Side-chain requirements of a minibinder against a bacterial HPr domain-containing protein

The target was a bacterial HPr domain-containing protein, modelled with this sequence: MKRELVISNKLGLHMRAASKLVQMASGLDPEISLYCNSQSADAKSLLDVLQLAATQGTAIVIEARGSDAEEEADALDQLCNLVNDKFGEGE

The starting design was a 65-residue minibinder: NPLDDEDLRAIQPLLARDYRRWRREIKRSGSERERRKLIERLRRLAEQYPELREVIERLIREAEQ

Predicted structure:
Amino acid sequence: MKRELVISNKLGLHMRAASKLVQMASGLDPEISLYCNSQSADAKSLLDVLQLAATQGTAIVIEARGSDAEEEADALDQLCNLVNDKFGEGE
Amino acid sequence: NPLDDEDLRAIQPLLARDYRRWRREIKRSGSERERRKLIERLRRLAEQYPELREVIERLIREAEQ
């Protein structure tokens, strides 16, 4: 299952935001991939996520591959909420 | 935008986990090119995030051995 969204926090997927994303993804059972500008990352790998260098305004796709659509949708809902909440950065 | 102690406590285990996985893969493949790529990535991170420099430089020394 895939969802497209836009990085909205000022600093983008810098170290602090990336670590929060990786921590959340690591607690979810599905395999999770991020796609940005023809690059991909394992969302459970901090080094992979940082390498995307996704900045504010960048469109990303989050893909969850799990046991069923409900599990995949739940994982995507949590990850999309984190991104849309600007990783808790306030800006 | 400095990383604080809470950030470092969250980041260090994640970095160590990636490093250990990557080291196992390099050892299995024997790729010197991938070893050099990891070291270069780690050096860039140490320059960008001085709060992690000491931890990252230790990992680089291990990767060079």
């Amino acid at each position: 299952m895939k969802r497209e969204l836009v990085i909205s926090n000022k600093l983008g997927l810098h170290m602090r935001a990336a670590s929060k994303l990786v921590q959340m993804a690591s607690g979810l059972d599905p395999e999770i991939s991020l796609y940005c500008n023809s690059q991909s990352a394992d969302a459970k790998s901090l080094l992979d996520v940082l390498q995307l260098a996704a900045t504010q305004g960048t469109a990303i796709v989050i893909e969850a591959r799990g046991s069923d659509a409900e599990e995949e949708a739940d994982a995507l809902d949590q990850l999309c909420n984190l991104v849309n909440d600007k990783f808790g950065e306030g800006e | 935008n400095p990383l604080d102690d809470e950030d470092l406590r969250a980041i260090q285990p994640l970095l160590a986990r990636d490093y250990r996985r990557w080291r196992r893969e390099i050892k299995r493949s024997g790729s010197e090119r991938e070893r050099r790529k990891l070291i270069e990535r780690l050096r860039r991170l140490a320059e960008q995030y001085p709060e992690l420099r000491e931890v990252i430089e230790r990992l680089i020394r291990e990767a060079e051995q």

Nothing was measured experimentally; all structures and effects came from computational prediction.

The first variant combined the binder substitutions N1→S, R21→K and W22→Y, and predicted binding was improved. In helix 1, W22 had made no stable contact, whereas Y22 lay against target L47 and hydrogen-bonded to target D48 and Q51. K21 formed a salt bridge with target D48, where R21 had only grazed target S45. Position 1 stayed marginal, so the helix substitutions were the likelier cause. All three were carried forward in the new incumbent, the best design so far.

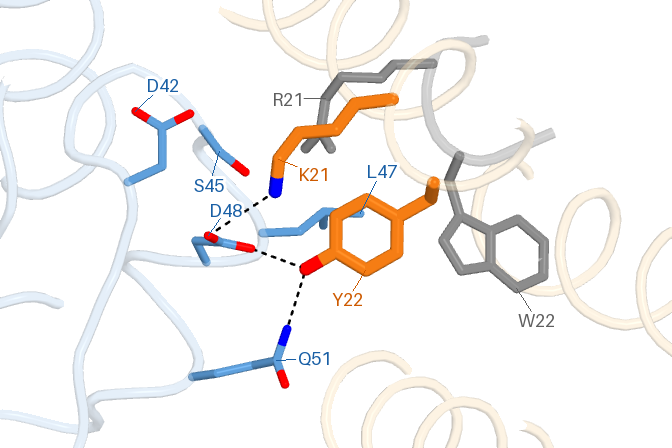
W22→Y and R21→K beside target D42, S45, L47, D48 and Q51, with old side chains in gray, new ones in orange and target residues in blue. Throughout, dashed lines are the polar contacts of just the one model drawn; the text counts only contacts that most of the models share.

With D7→A, L14→A and L52→E, computed binding went down sharply. The alanines in helix 1 removed a salt bridge to target R16 and packing against target V22, Q23 and L46. In helix 3, glutamate gave up most of the leucine's contact with target M15 and L47. The binder also shifted on the target, and the loss could not be apportioned from this variant alone.

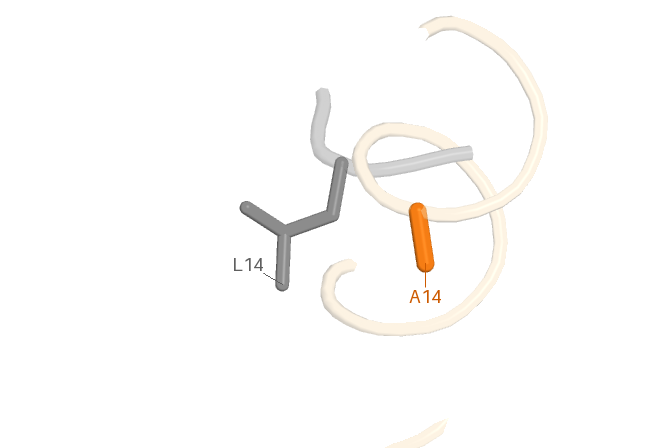
L14→A, with the old binder superposed on the new pose.

The S1→Y variant was predicted to bind worse. At the binder's N-terminus, a glancing contact with target R16 was exchanged for an equally faint one with target L11. The ring found little to cover, but these contacts did not explain the decline.

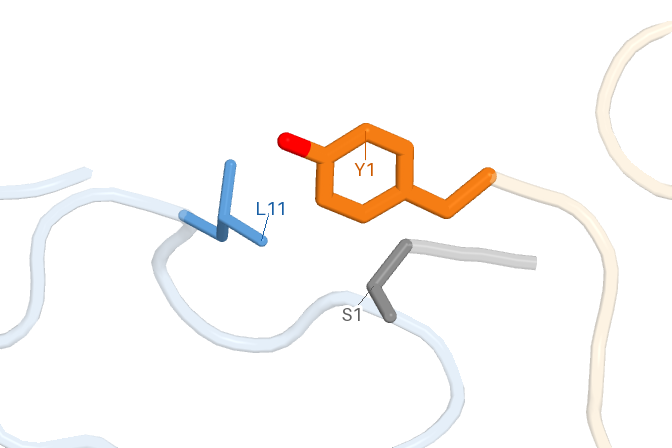
S1→Y near target L11, with the old binder superposed on the new pose.

I11→V was expected to reduce affinity. This helix 1 isoleucine had rested against target L46, whereas valine, one carbon smaller, only skimmed target L46 and S19. The shorter reach probably loosened the hydrophobic fit.

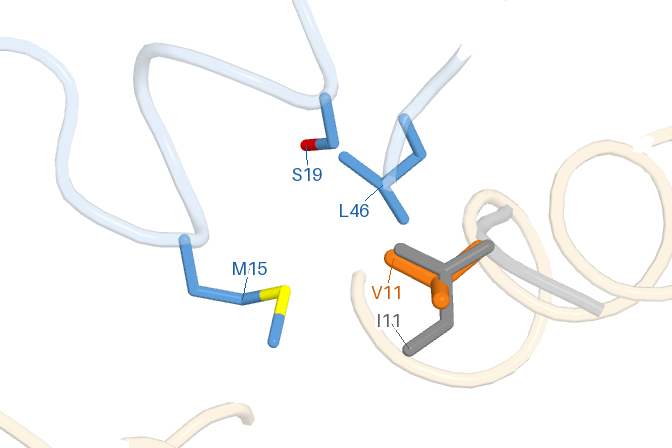
I11→V with target M15, S19 and L46.

At the same position, I11→Y greatly reduced predicted binding. Tyrosine lay against target S19 instead of L46, and binder L3 lost its packing with target R16. Taken with the valine result, this suggested a site suited to isoleucine's size and shape, where extra bulk could not be put to use.

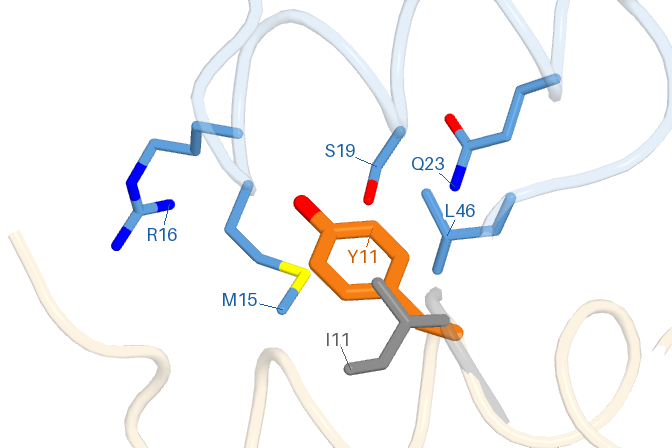
I11→Y with target M15, R16, S19, Q23 and L46.

A variant carrying S1→A, L14→I and R41→M was predicted to bind worse than the incumbent. I14 still met target Q23 and L46 but no longer V22. In helix 2, M41 touched target L47 and Q51 without the arginine's hydrogen bond to Q51, while position 1 remained peripheral. The salt bridge from binder K21 also disappeared, leaving several plausible causes.

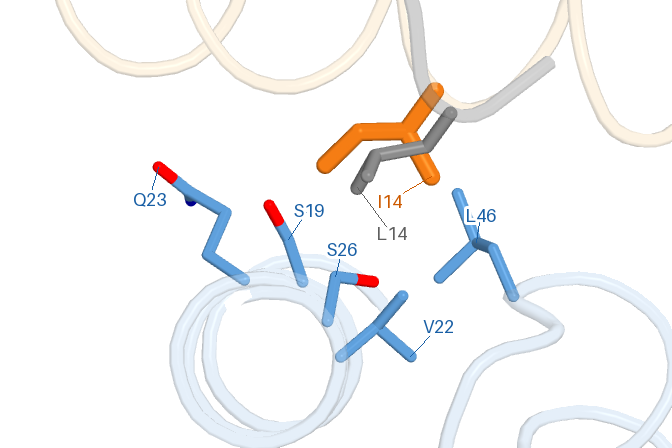
L14→I with target S19, V22, Q23, S26 and L46.

When L52→E was made alone, computed binding went down steeply. The leucine had covered target M15 and L47, and glutamate held no lasting contact, presumably because burying a charge against these nonpolar side chains is costly. This substitution could therefore have accounted for much of the loss in the earlier triple variant that contained it.

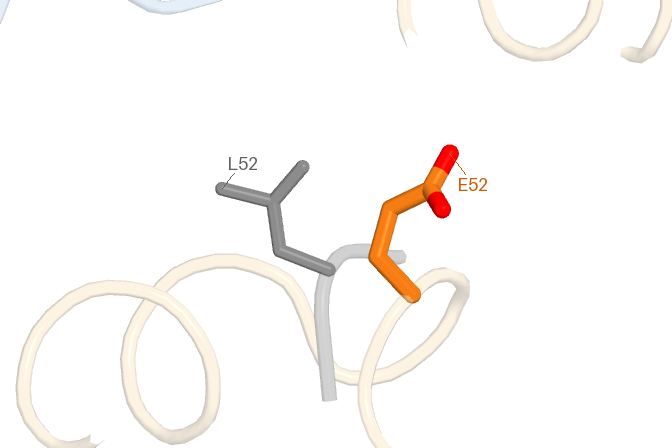
L52→E, with the old binder superposed on the new pose.

Predicted binding was reduced by Y49→V, in the loop between helices 2 and 3. Tyrosine had spanned target M15 and L50, while valine reached only L50. The long aromatic side chain appeared useful for covering both hydrophobic residues at once.

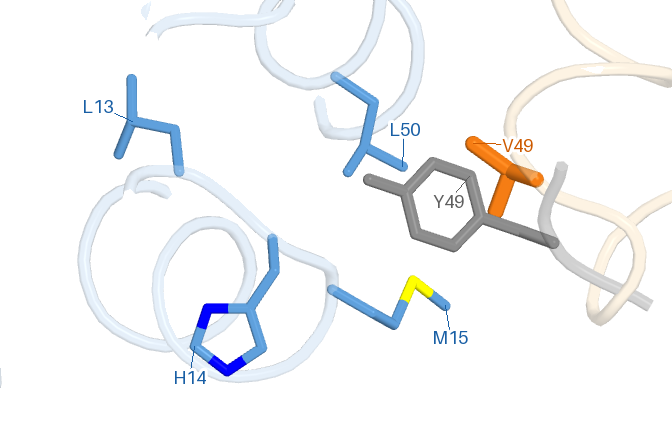
Y49→V with target L13, H14, M15 and L50.

Together, D4→E, D18→E and K21→I were expected to reduce affinity considerably. Position 4 stayed at the margin, and E18 kept the aspartate's hydrogen bonds to target S45 and the backbone of L46 and L47. However, I21 could not form the salt bridge with target D48, and binder Y22 lost its hold on target L47, D48 and Q51. Either the longer acid or the missing lysine may have unsettled this end of helix 1.

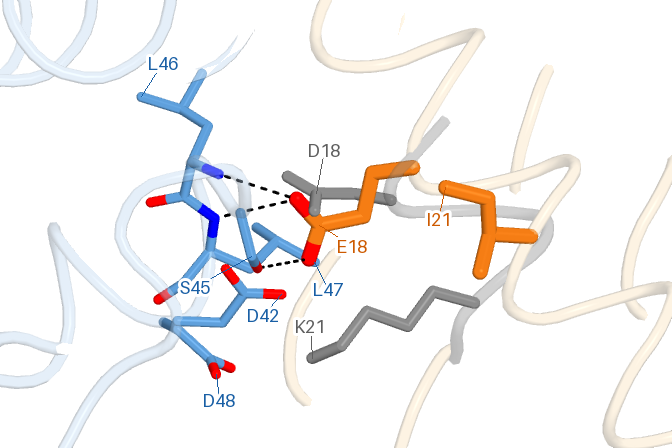
D18→E and K21→I with target D42, S45, L46, L47 and D48.

The combination of Y22→F, L45→Y and Y49→L was predicted to bind much worse. F22 still lay on target L47 but lacked the hydroxyl that had bonded to target D48 and Q51. In helix 2, Y45 gained a hydrogen bond to target D48 while losing contact with target L50, and L49 no longer reached target M15. Binder R41 also lost its bond to target Q51. The new interactions evidently did not compensate, although no single substitution could be blamed.

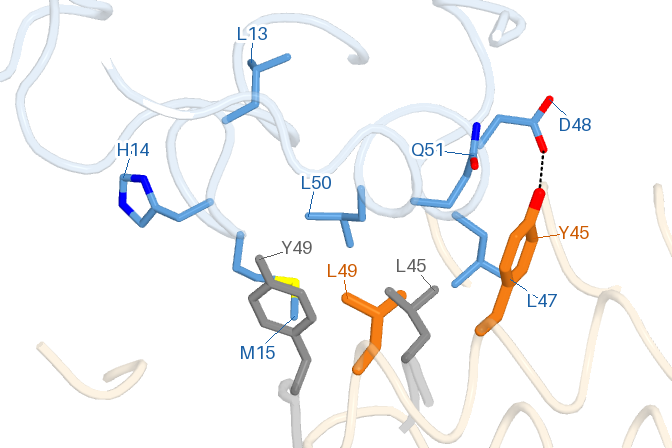
L45→Y and Y49→L with target residues including M15, L47, D48, L50 and Q51.

Computed binding went down with L3→F, L52→H and L59→F. In the N-terminal loop, F3 lost the leucine's contacts with target M15 and R16. In helix 3, H52 retained target M15 but not L47, and F59 lost a faint contact with that same leucine. None of the rings reproduced the fit of the leucine it replaced, but their separate costs were unresolved.

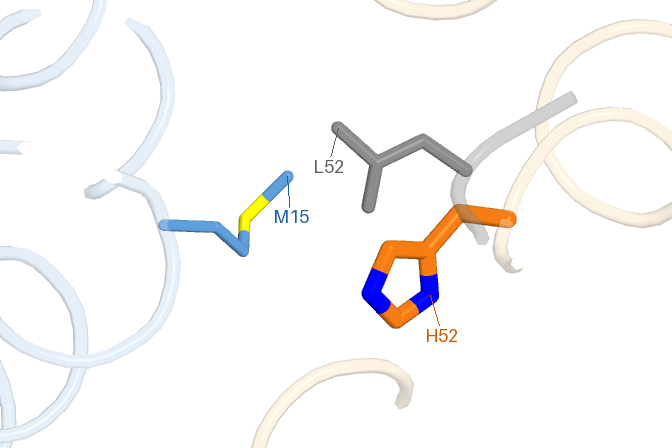
L52→H near target M15, with the old binder superposed on the new pose.

L15→F, in helix 1, brought a large reduction in predicted binding. Both side chains lay against target L46, but with phenylalanine present, binder I11 lost its own contact there. The ring may have crowded its neighbour one helical turn away, though the contacts only partly explained so large an effect.

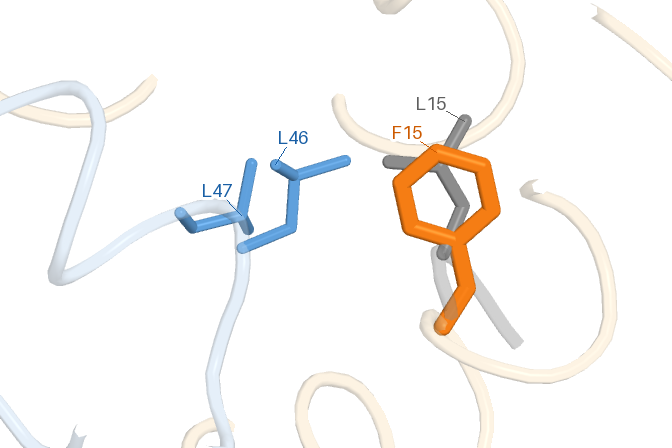
L15→F with target L46 and L47.

The substitution A10→Y was expected to reduce affinity. Alanine had scarcely reached target Q23, whereas tyrosine settled against target S19 and K20. Elsewhere, binder I11 and D18 lost interactions with target L46, and binder K21 lost its salt bridge. Added contact at the rim thus seemed to come at the expense of the central fit of helix 1.

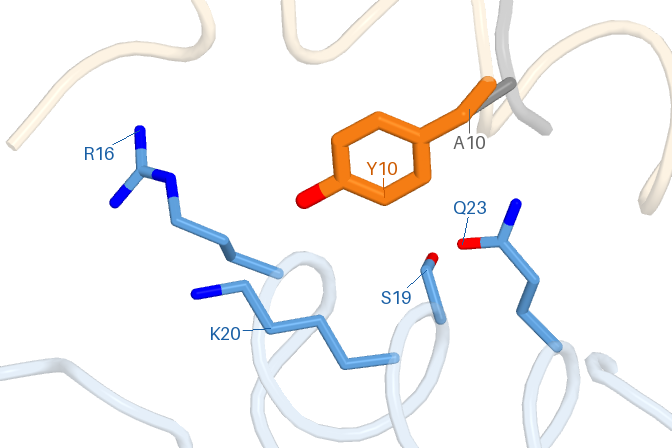
A10→Y with target R16, S19, K20 and Q23.

With L14→S, predicted binding was essentially unchanged. Leucine's packing against target V22, Q23 and L46 gave way to hydrogen bonds from serine to the backbone of target K44 and L46. The polar interactions apparently offset the lost hydrophobic contact, and the incumbent kept its leucine.

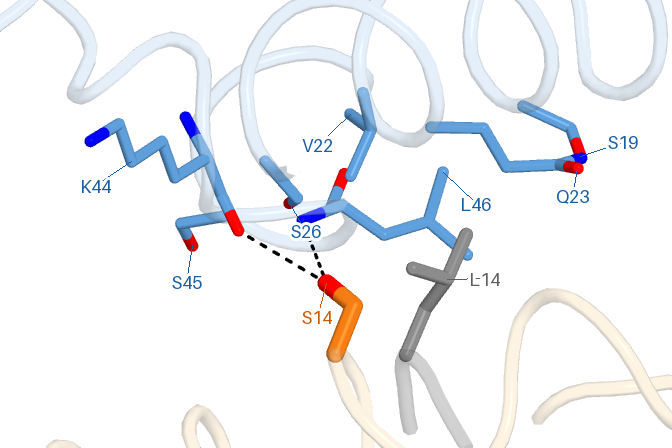
L14→S with target residues including V22, Q23, K44 and L46.

The R17→Y variant was predicted to bind better. In helix 1, arginine had hydrogen-bonded to target S26 and leaned on target K44. Tyrosine instead bonded to target D42 and lay across D42, K44 and S45, while binder K21 gained contact with target D42 and S45. A flat ring with a polar tip probably suited this surface, and may also have avoided repulsion from target K44. This variant became the incumbent.

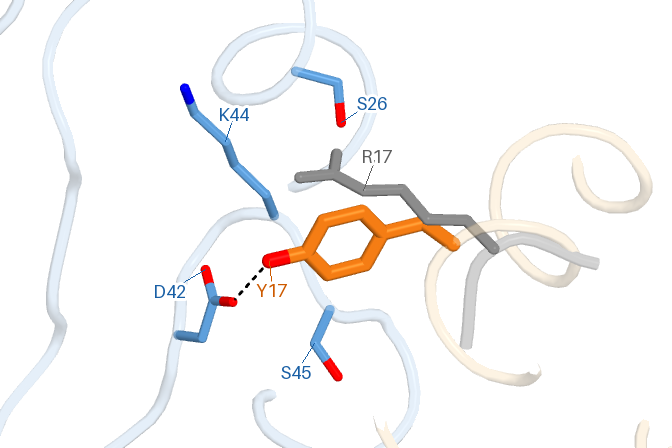
R17→Y with target S26, D42, K44 and S45.

On that background, computed binding went up with D7→E. Both acids formed a salt bridge from helix 1 to target R16, but glutamate also packed along the arginine, plausibly through its additional methylene. Binder S1 gained a hydrogen bond to target R16, binder K21 a salt bridge to target D42, and binder L52 contact with target L47. E7 was carried forward.

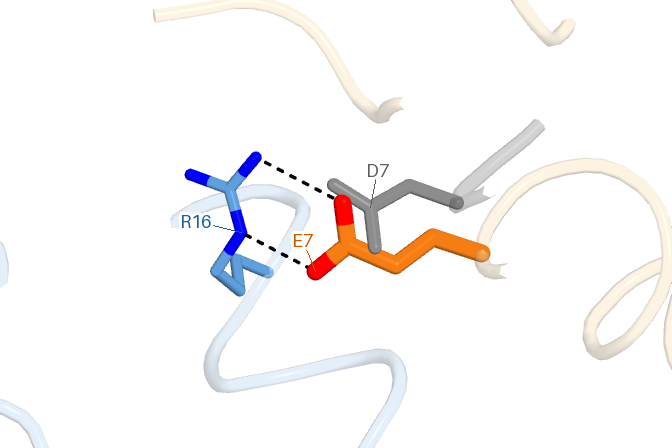
D7→E with target R16.

Introducing S1→D, A10→Q and L14→G strongly reduced predicted binding. D1 lost the serine's hydrogen bonds to target R16, Q10 found no stable partner, and G14 kept only traces of contact with target V22 and K44. Binder P2 and L3 also let go of target R16. Glycine may have destabilized helix 1, but its effect could not be separated from the disengagement of the N-terminal loop.

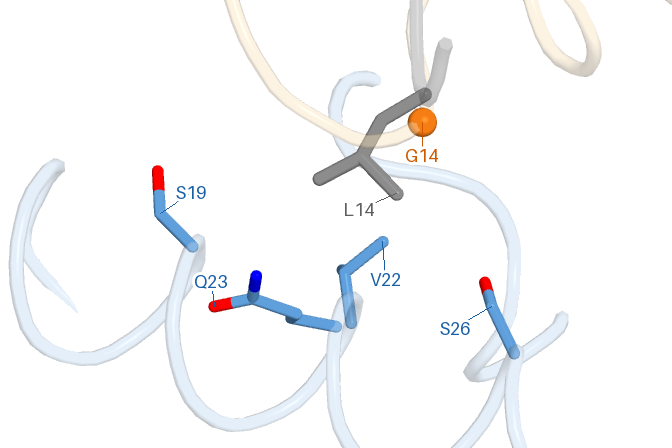
L14→G with target S19, V22, Q23 and S26.

Y22→A was expected to reduce affinity severely. Alanine retained neither the ring's contact with target L47 nor the hydrogen bonds to target D48 and Q51, and binder Y17 also came away from target D42, K44 and S45. This single substitution suggested that Y22 both engaged the target and helped hold the neighbouring helical turns in position.

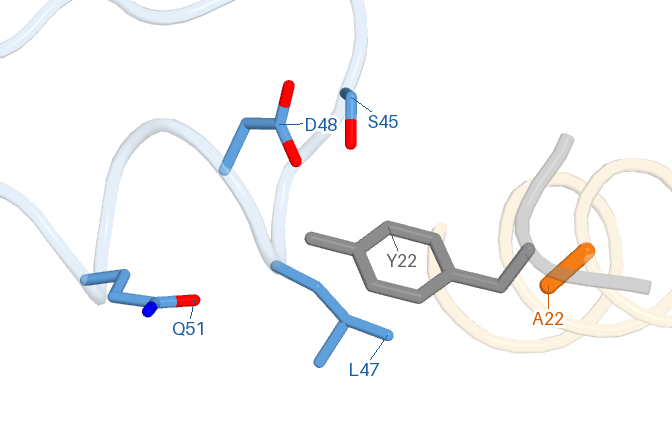
Y22→A with target S45, L47, D48 and Q51.

The best design overall carried N1→S, D7→E, R17→Y, R21→K and W22→Y. Its interface was modelled with confidence, and it was predicted to bind far better than the starting design.

Its sequence was: SPLDDEELRAIQPLLAYDYRKYRREIKRSGSERERRKLIERLRRLAEQYPELREVIERLIREAEQ

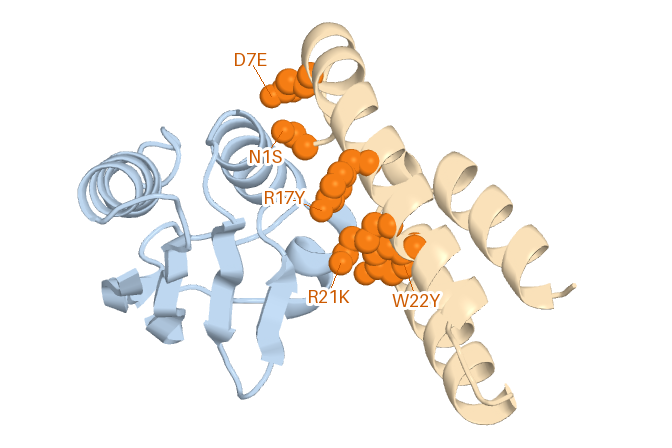
The final complex, with the target in pale blue, the binder in pale orange and side chains that differ from the start as orange spheres.

Overall, the predictions favored a closely fitted hydrophobic cover for target M15, L46, L47 and L50. Single substitutions supported isoleucine at binder position 11, leucine at 15 and 52, and tyrosine at 49. Binder L3 and L45 added to this cover but were changed only in combination. Position 14 accepted either leucine's packing or serine's hydrogen bonds.

Around this centre, the predictions favored polar groups with suitable reach: glutamate at 7 for target R16, tyrosine at 17 for target D42, and tyrosine at 22 for target D48 and Q51. Less direct evidence supported keeping binder S1 beside target R16, D18 against target S45 and the adjoining backbone, K21 between target D42 and D48, and R41 at target Q51. The predictions disfavored a negative charge at 52, smaller side chains at 11, 22 or 49, and aromatic bulk at 1, 10, 11 or 15, even where a ring made new contacts of its own.